# Substitution by substitution: a nanobody against a VOC family protein

The target is a VOC family protein from Bacteroidota.

Target sequence: MNIPNGHQTVMPYLMLNNASAFISFVQQVFNAELTLERKRNEHQLMHAEVQINNSTIMFCDATEEWKAHTANLFVYVANADETYQKAVNAGAETIMPLSNQDYGRTCGITDPTGNVWWITSIH

Starting nanobody, numbered sequentially along the chain: QLQLQESGPGLVKPSETLSLTCTVSGGSVNTLYYLWSWIRQPPGKGLEWIGHINFFRDTAYNPSLKNRVTISVDTSKNQFSLKLSSVTAADTAVYYCAREDLYTGEIDSRGQGTLVTVSS

Co-folded model of the target and the binder:
Amino acid sequence: MNIPNGHQTVMPYLMLNNASAFISFVQQVFNAELTLERKRNEHQLMHAEVQINNSTIMFCDATEEWKAHTANLFVYVANADETYQKAVNAGAETIMPLSNQDYGRTCGITDPTGNVWWITSIH
Amino acid sequence: QLQLQESGPGLVKPSETLSLTCTVSGGSVNTLYYLWSWIRQPPGKGLEWIGHINFFRDTAYNPSLKNRVTISVDTSKNQFSLKLSSVTAADTAVYYCAREDLYTGEIDSRGQGTLVTVSS
């Protein structure tokens, strides 16, 4: 099967209440690259994609027919302490403080659009 | 081979609604990978984008058309349609339906076009 370059067999597709805020958050916190942006109007996105390292997330602004739902996303990062601080500075709320676990240095945060990120680094 | 064919009345009276249908053959209108677009060319002028519709029935329209546009899809007939309300002589144009690639934004297939004249 030939899937598009930069896509994976399984990818999140998020319906969001504020796709622009999501872009700003993931760019600031995860150094995401905006790879596609198709606008619905001046303020809303019909379809967009960001890439975090080698992974793509698809999303759009929610509609009445396709309402927003929150996601839980697990993300490996180089340094969970650094990424956690960037998340808090970008307006995230902490749901699990940084701690050392047998699977890595980890925390949980809620981004300003309501998605949960489980941020982990392996040392 | 994908083919697009416009159909509808060639003459519309002022203040009424222009209604066109595009029949798609050689491919499905119900696809994530493409947007289904309407464009027009008024006499002596360049091409003007009217709007498009995606797989989720989400639409984007040219703001200059002031909410007069409705684009819809009928998957059972493999068609998509344009309604342009409250027409005036300024809406006289050759109207084209088109398939737009989601990722490149390019039109990769277009109908032959149909002239719609707005006249009393």

Every structure and binding outcome described here is a computational prediction, not a measurement.

## 1. N54D

N54D, in the nanobody's CDR2, is predicted to destabilize the complex relative to the starting design. The original asparagine rests against target M46, whereas the aspartate candidate has no reliable binding pose. The two side chains are similar in size, so the likely problem is a charge beside a nonpolar methionine.

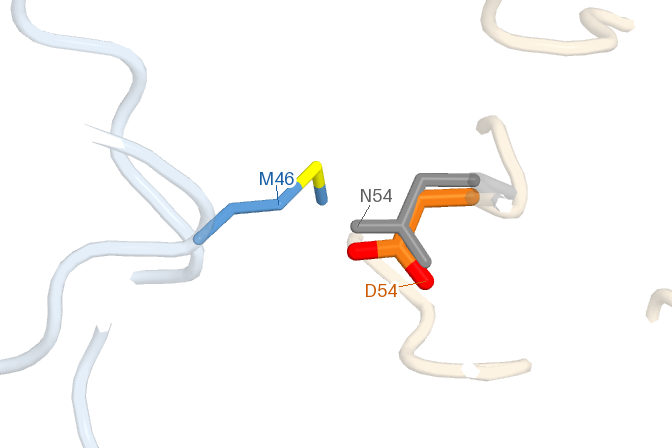
N54D beside target M46, with the old side chain in gray, the new one in orange and the target in blue. Only one of the repeated predictions is pictured each time, with dashes for its possible hydrogen bonds; the discussion ignores those that don't recur across predictions.

## 2. D58N

Predicted binding is weaker with D58N. In CDR2, D58 lies against target R40 and M46 and forms a salt bridge with the arginine. Asparagine keeps the shape but loses the charge, which may be why this candidate cannot be placed with confidence.

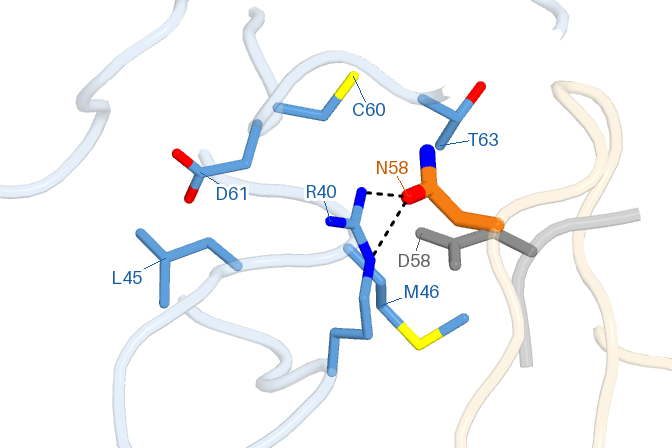
D58N with nearby target residues, including R40, M46 and C60.

## 3. D58I

D58I is predicted to be tolerated, with no clear gain or loss. Isoleucine gives up the salt bridge but still touches target R40 and M46 and also reaches C60 and T63, while binder L35 settles against M46. The extra packing plausibly offsets the lost charge pair. The starting design remains the running best.

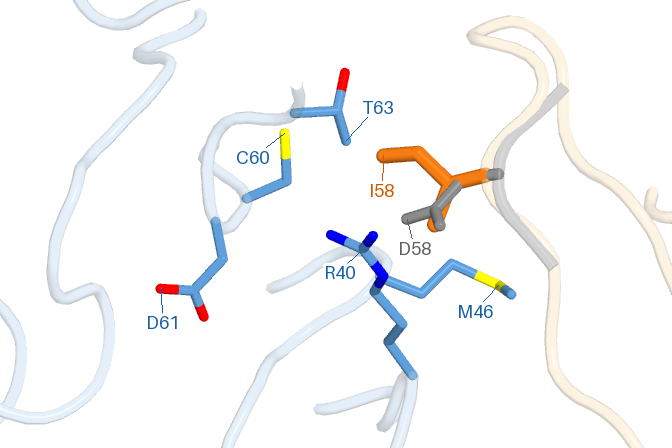
D58I among target R40, M46, C60, D61 and T63.

## 4. L102Y

The modelled interface deteriorates with L102Y. This CDR3 leucine contacts target H47 and makes a backbone hydrogen bond to target R38. With tyrosine the pose is uncertain, perhaps because the larger ring cannot fit without shifting that backbone.

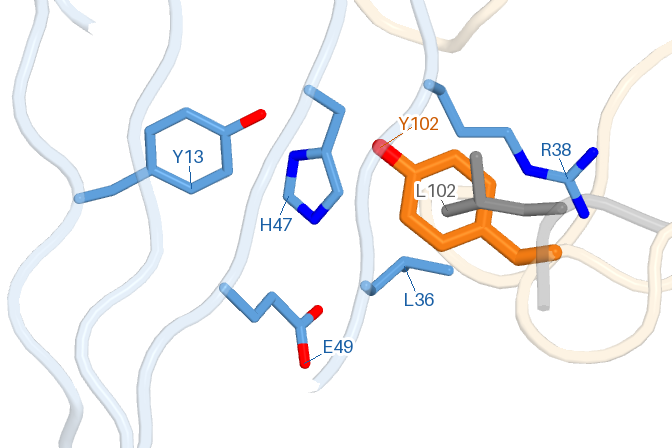
L102Y near target Y13, L36, R38, H47 and E49.

## 5. L35E

With L35E, in CDR1, the modelled interaction gets weaker. Leucine only grazes target R38 and M46. Glutamate could in principle pair with the arginine, but no dependable pose emerges, and burying a charge near the methionine may cost more than such a pair returns.

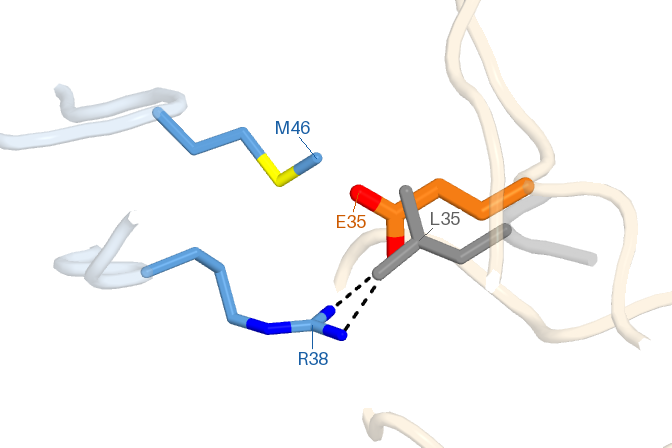
L35E next to target R38 and M46.

## 6. N54G

N54G is predicted to be damaging. Glycine removes the side chain that meets target M46, and the nanobody's placement becomes unclear. Either the lost packing or a floppier CDR2 could be responsible.

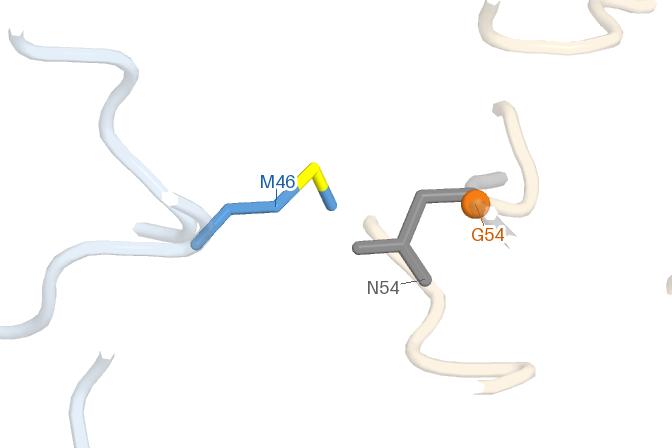
N54G alongside target M46.

## 7. A60E

A60E weakens predicted binding. The small CDR2 alanine sits against target R40, an apparent partner for an acid, yet the glutamate candidate finds no convincing pose. There may be too little room, or the new charge may repel binder D58, which already pairs with that arginine.

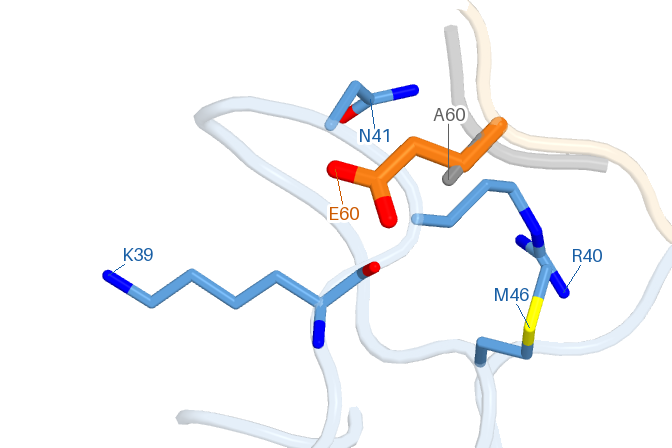
A60E with target K39, R40, N41 and M46.

## 8. D58L

D58L is predicted to destabilize the complex. Leucine cannot form aspartate's salt bridge to target R40, and the model is too uncertain to show replacement contacts. Since isoleucine is tolerated, compensating for the charge seems to depend on side-chain shape as well as hydrophobicity.

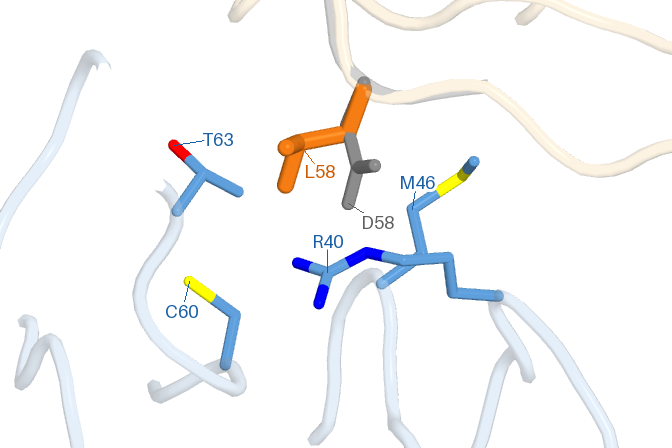
D58L laid onto the earlier design's pose, with target R40, M46, C60 and T63.

## 9. D58Y

The modelled interaction gets weaker with D58Y. A bulky, neutral ring replaces the compact acid beside target R40 and M46, leaving the binding mode unresolved. Tyrosine presumably sacrifices the salt bridge without fitting the way isoleucine does.

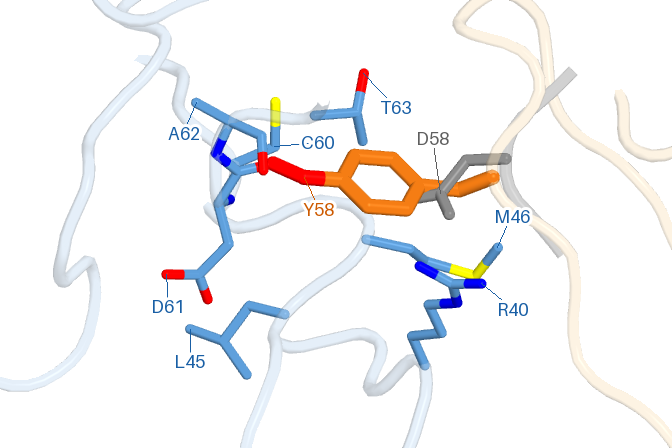
D58Y amid target residues including R40, M46, C60 and T63.

## 10. L35Q

L35Q is predicted to be damaging. Leucine's light touch on target R38 and M46 gives way to a poorly defined complex. Glutamine is neutral, so charge alone cannot explain the losses at this position, and polarity may be unwelcome more generally.

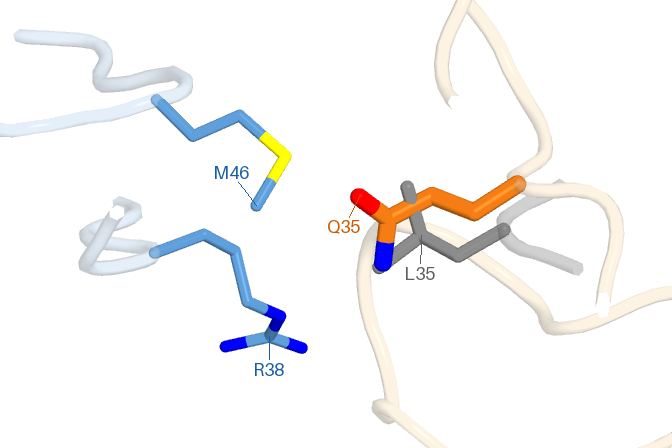
L35Q beside target R38 and M46.

## 11. L102W

Predicted binding is weaker with L102W. Leucine fits against target H47 with a backbone hydrogen bond to target R38, but the tryptophan candidate has no trustworthy pose. Together with the tyrosine result, this suggests that large rings suit the spot poorly.

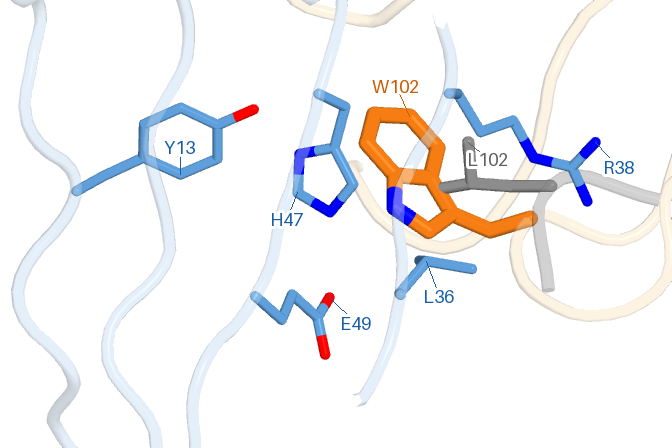
L102W among target Y13, L36, R38, H47 and E49.

## 12. L35A

With L35A, the modelled interface deteriorates. Leucine scarcely reaches target R38 and M46, and the shorter alanine leaves the pose in doubt. Being nonpolar is apparently not enough without reach. The starting design is still the running best.

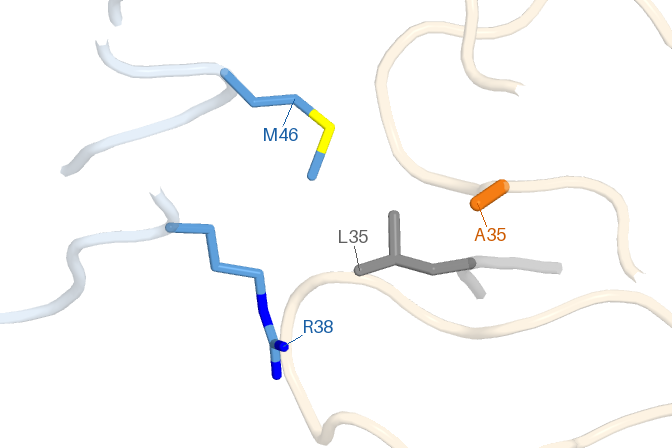
L35A near target R38 and M46.

## 13. L35F

L35F is predicted to stabilize the complex, and this candidate becomes the running best. Phenylalanine presses against target R38 and M46, which leucine only brushes, and binder L102 gains contact with target L36. An aromatic face is a good partner for both arginine and methionine. It probably fills space that alanine, glutamine and glutamate are too small or too polar to fill well.

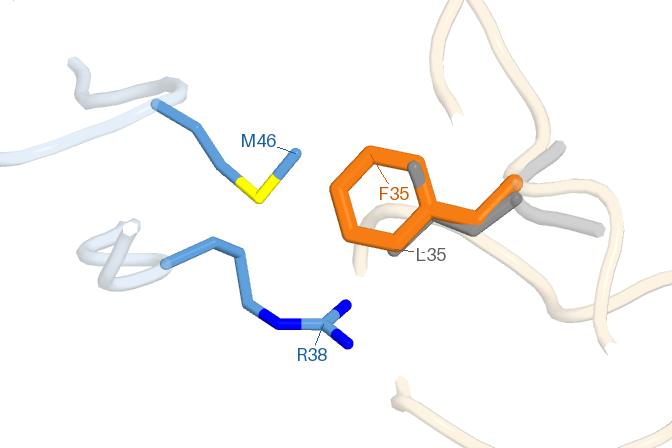
L35F with target R38 and M46.

## 14. L102Q

Added to the L35F design, L102Q makes predicted binding much weaker. Leucine now lies against both target L36 and H47 and keeps its backbone hydrogen bond to R38. The glutamine candidate cannot be positioned reliably, which suggests that a polar amide is a poor substitute for that nonpolar packing.

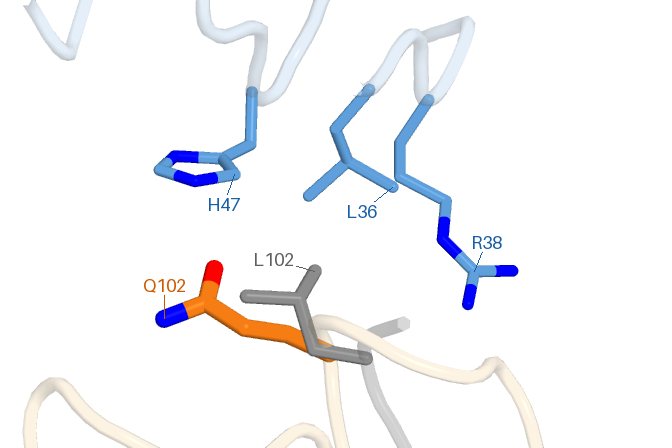
L102Q next to target L36, R38 and H47.

## 15. L102G

The modelled interface deteriorates sharply with L102G. Glycine has no side chain to offer target L36 and H47, and no clear pose remains. The backbone hydrogen bond to target R38 is still chemically possible, but it may depend on leucine holding the loop in place.

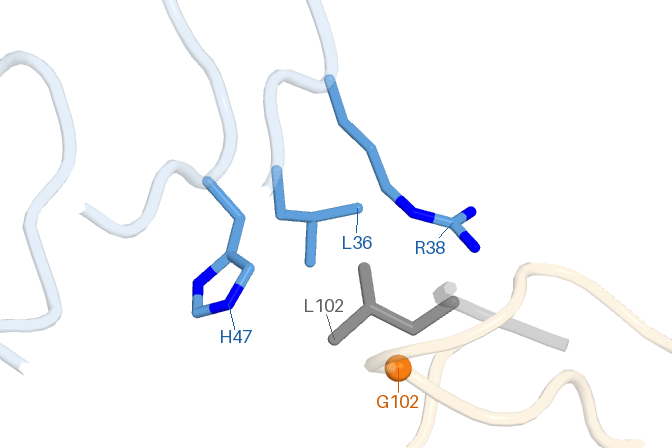
L102G alongside target L36, R38 and H47.

## 16. F56M

F56M is predicted to be highly advantageous, and it joins L35F in the running best. Like phenylalanine, this CDR2 methionine contacts target Y13, M15 and W66 and makes a backbone hydrogen bond to W66. Elsewhere, binder R57 gains a salt bridge with target E65, while binder Y103 loses contact with target H7.

The flexible methionine may let the loop settle so that R57 meets its partner, though the unchanged contacts at position 56 do not themselves explain so large a gain.

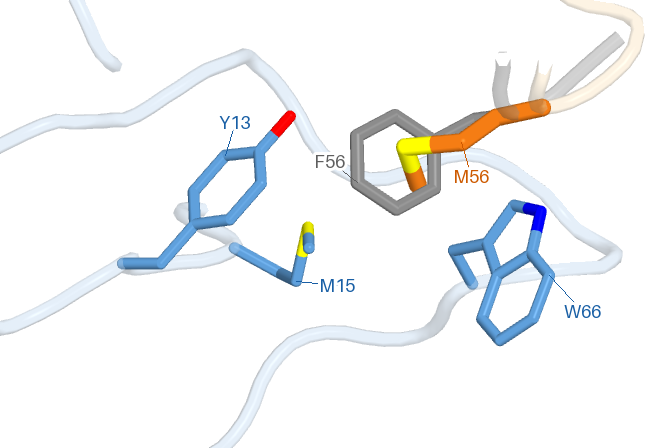
F56M with target Y13, M15 and W66.

## 17. L32F

The modelled interaction gets stronger with L32F, which is carried into the running best. The CDR1 leucine only skims target Y13, H47 and M58, whereas phenylalanine nestles against them all. Binder Y103 also regains its contact with target H7. The larger ring likely closes a gap, and it suits these aromatic and sulfur-containing neighbours.

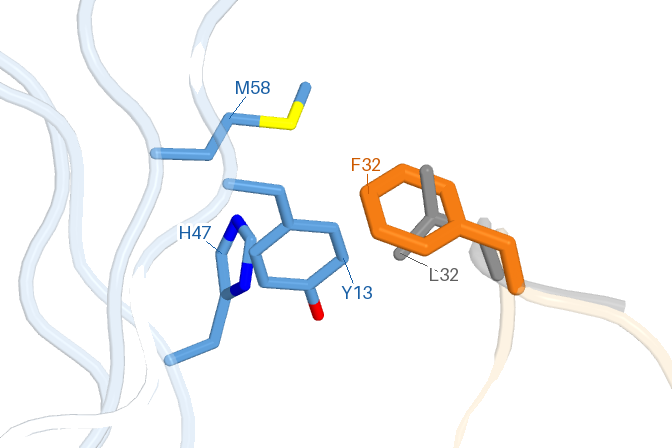
L32F beside target Y13, H47 and M58.

## The resulting design

The best design overall is L32F+L35F+F56M. Its interface is modelled with confidence, and its predicted binding is much stronger than that of the starting nanobody.

Final sequence: QLQLQESGPGLVKPSETLSLTCTVSGGSVNTFYYFWSWIRQPPGKGLEWIGHINFMRDTAYNPSLKNRVTISVDTSKNQFSLKLSSVTAADTAVYYCAREDLYTGEIDSRGQGTLVTVSS

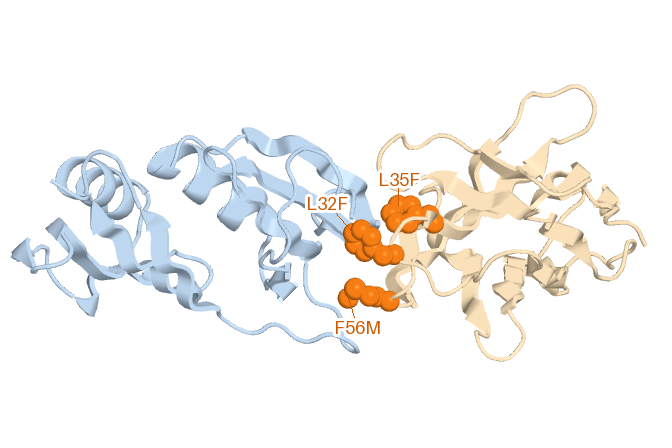
The whole final complex, with the target in pale blue, the nanobody in pale orange and the side chains of L32F+L35F+F56M as orange spheres.

## What this target wants from a binder

In CDR1, the predictions favor phenylalanine where leucine falls just short: position 32 against target Y13, H47 and M58, and position 35 against target R38 and M46.

In CDR2, they favor methionine over phenylalanine at 56. In the final model it contacts target M15 and W66, though no longer Y13, and binder R57 pairs with target E65. Binder H52, N54 and D58 gather around target M46, while D58 and A60 meet target R40. Position 58 suits aspartate, with isoleucine the only tolerated alternative among those tried.

In CDR3, they favor a medium-sized, nonpolar leucine at 102, against target L36 and H47. Target R38 forms a salt bridge with binder E100 and backbone hydrogen bonds with D101 and L102. Binder Y103 touches target H7 and L36 and hydrogen-bonds to E49. Of these CDR3 positions, only 102 is varied, so the preferences of the others are unknown.

The predictions argue against small or polar side chains at binder position 35, aspartate or glycine at 54, and large rings, glutamine or glycine at 102. They also caution against adding an acid just because a target arginine is close, since glutamate weakens predicted binding at both 35 and 60.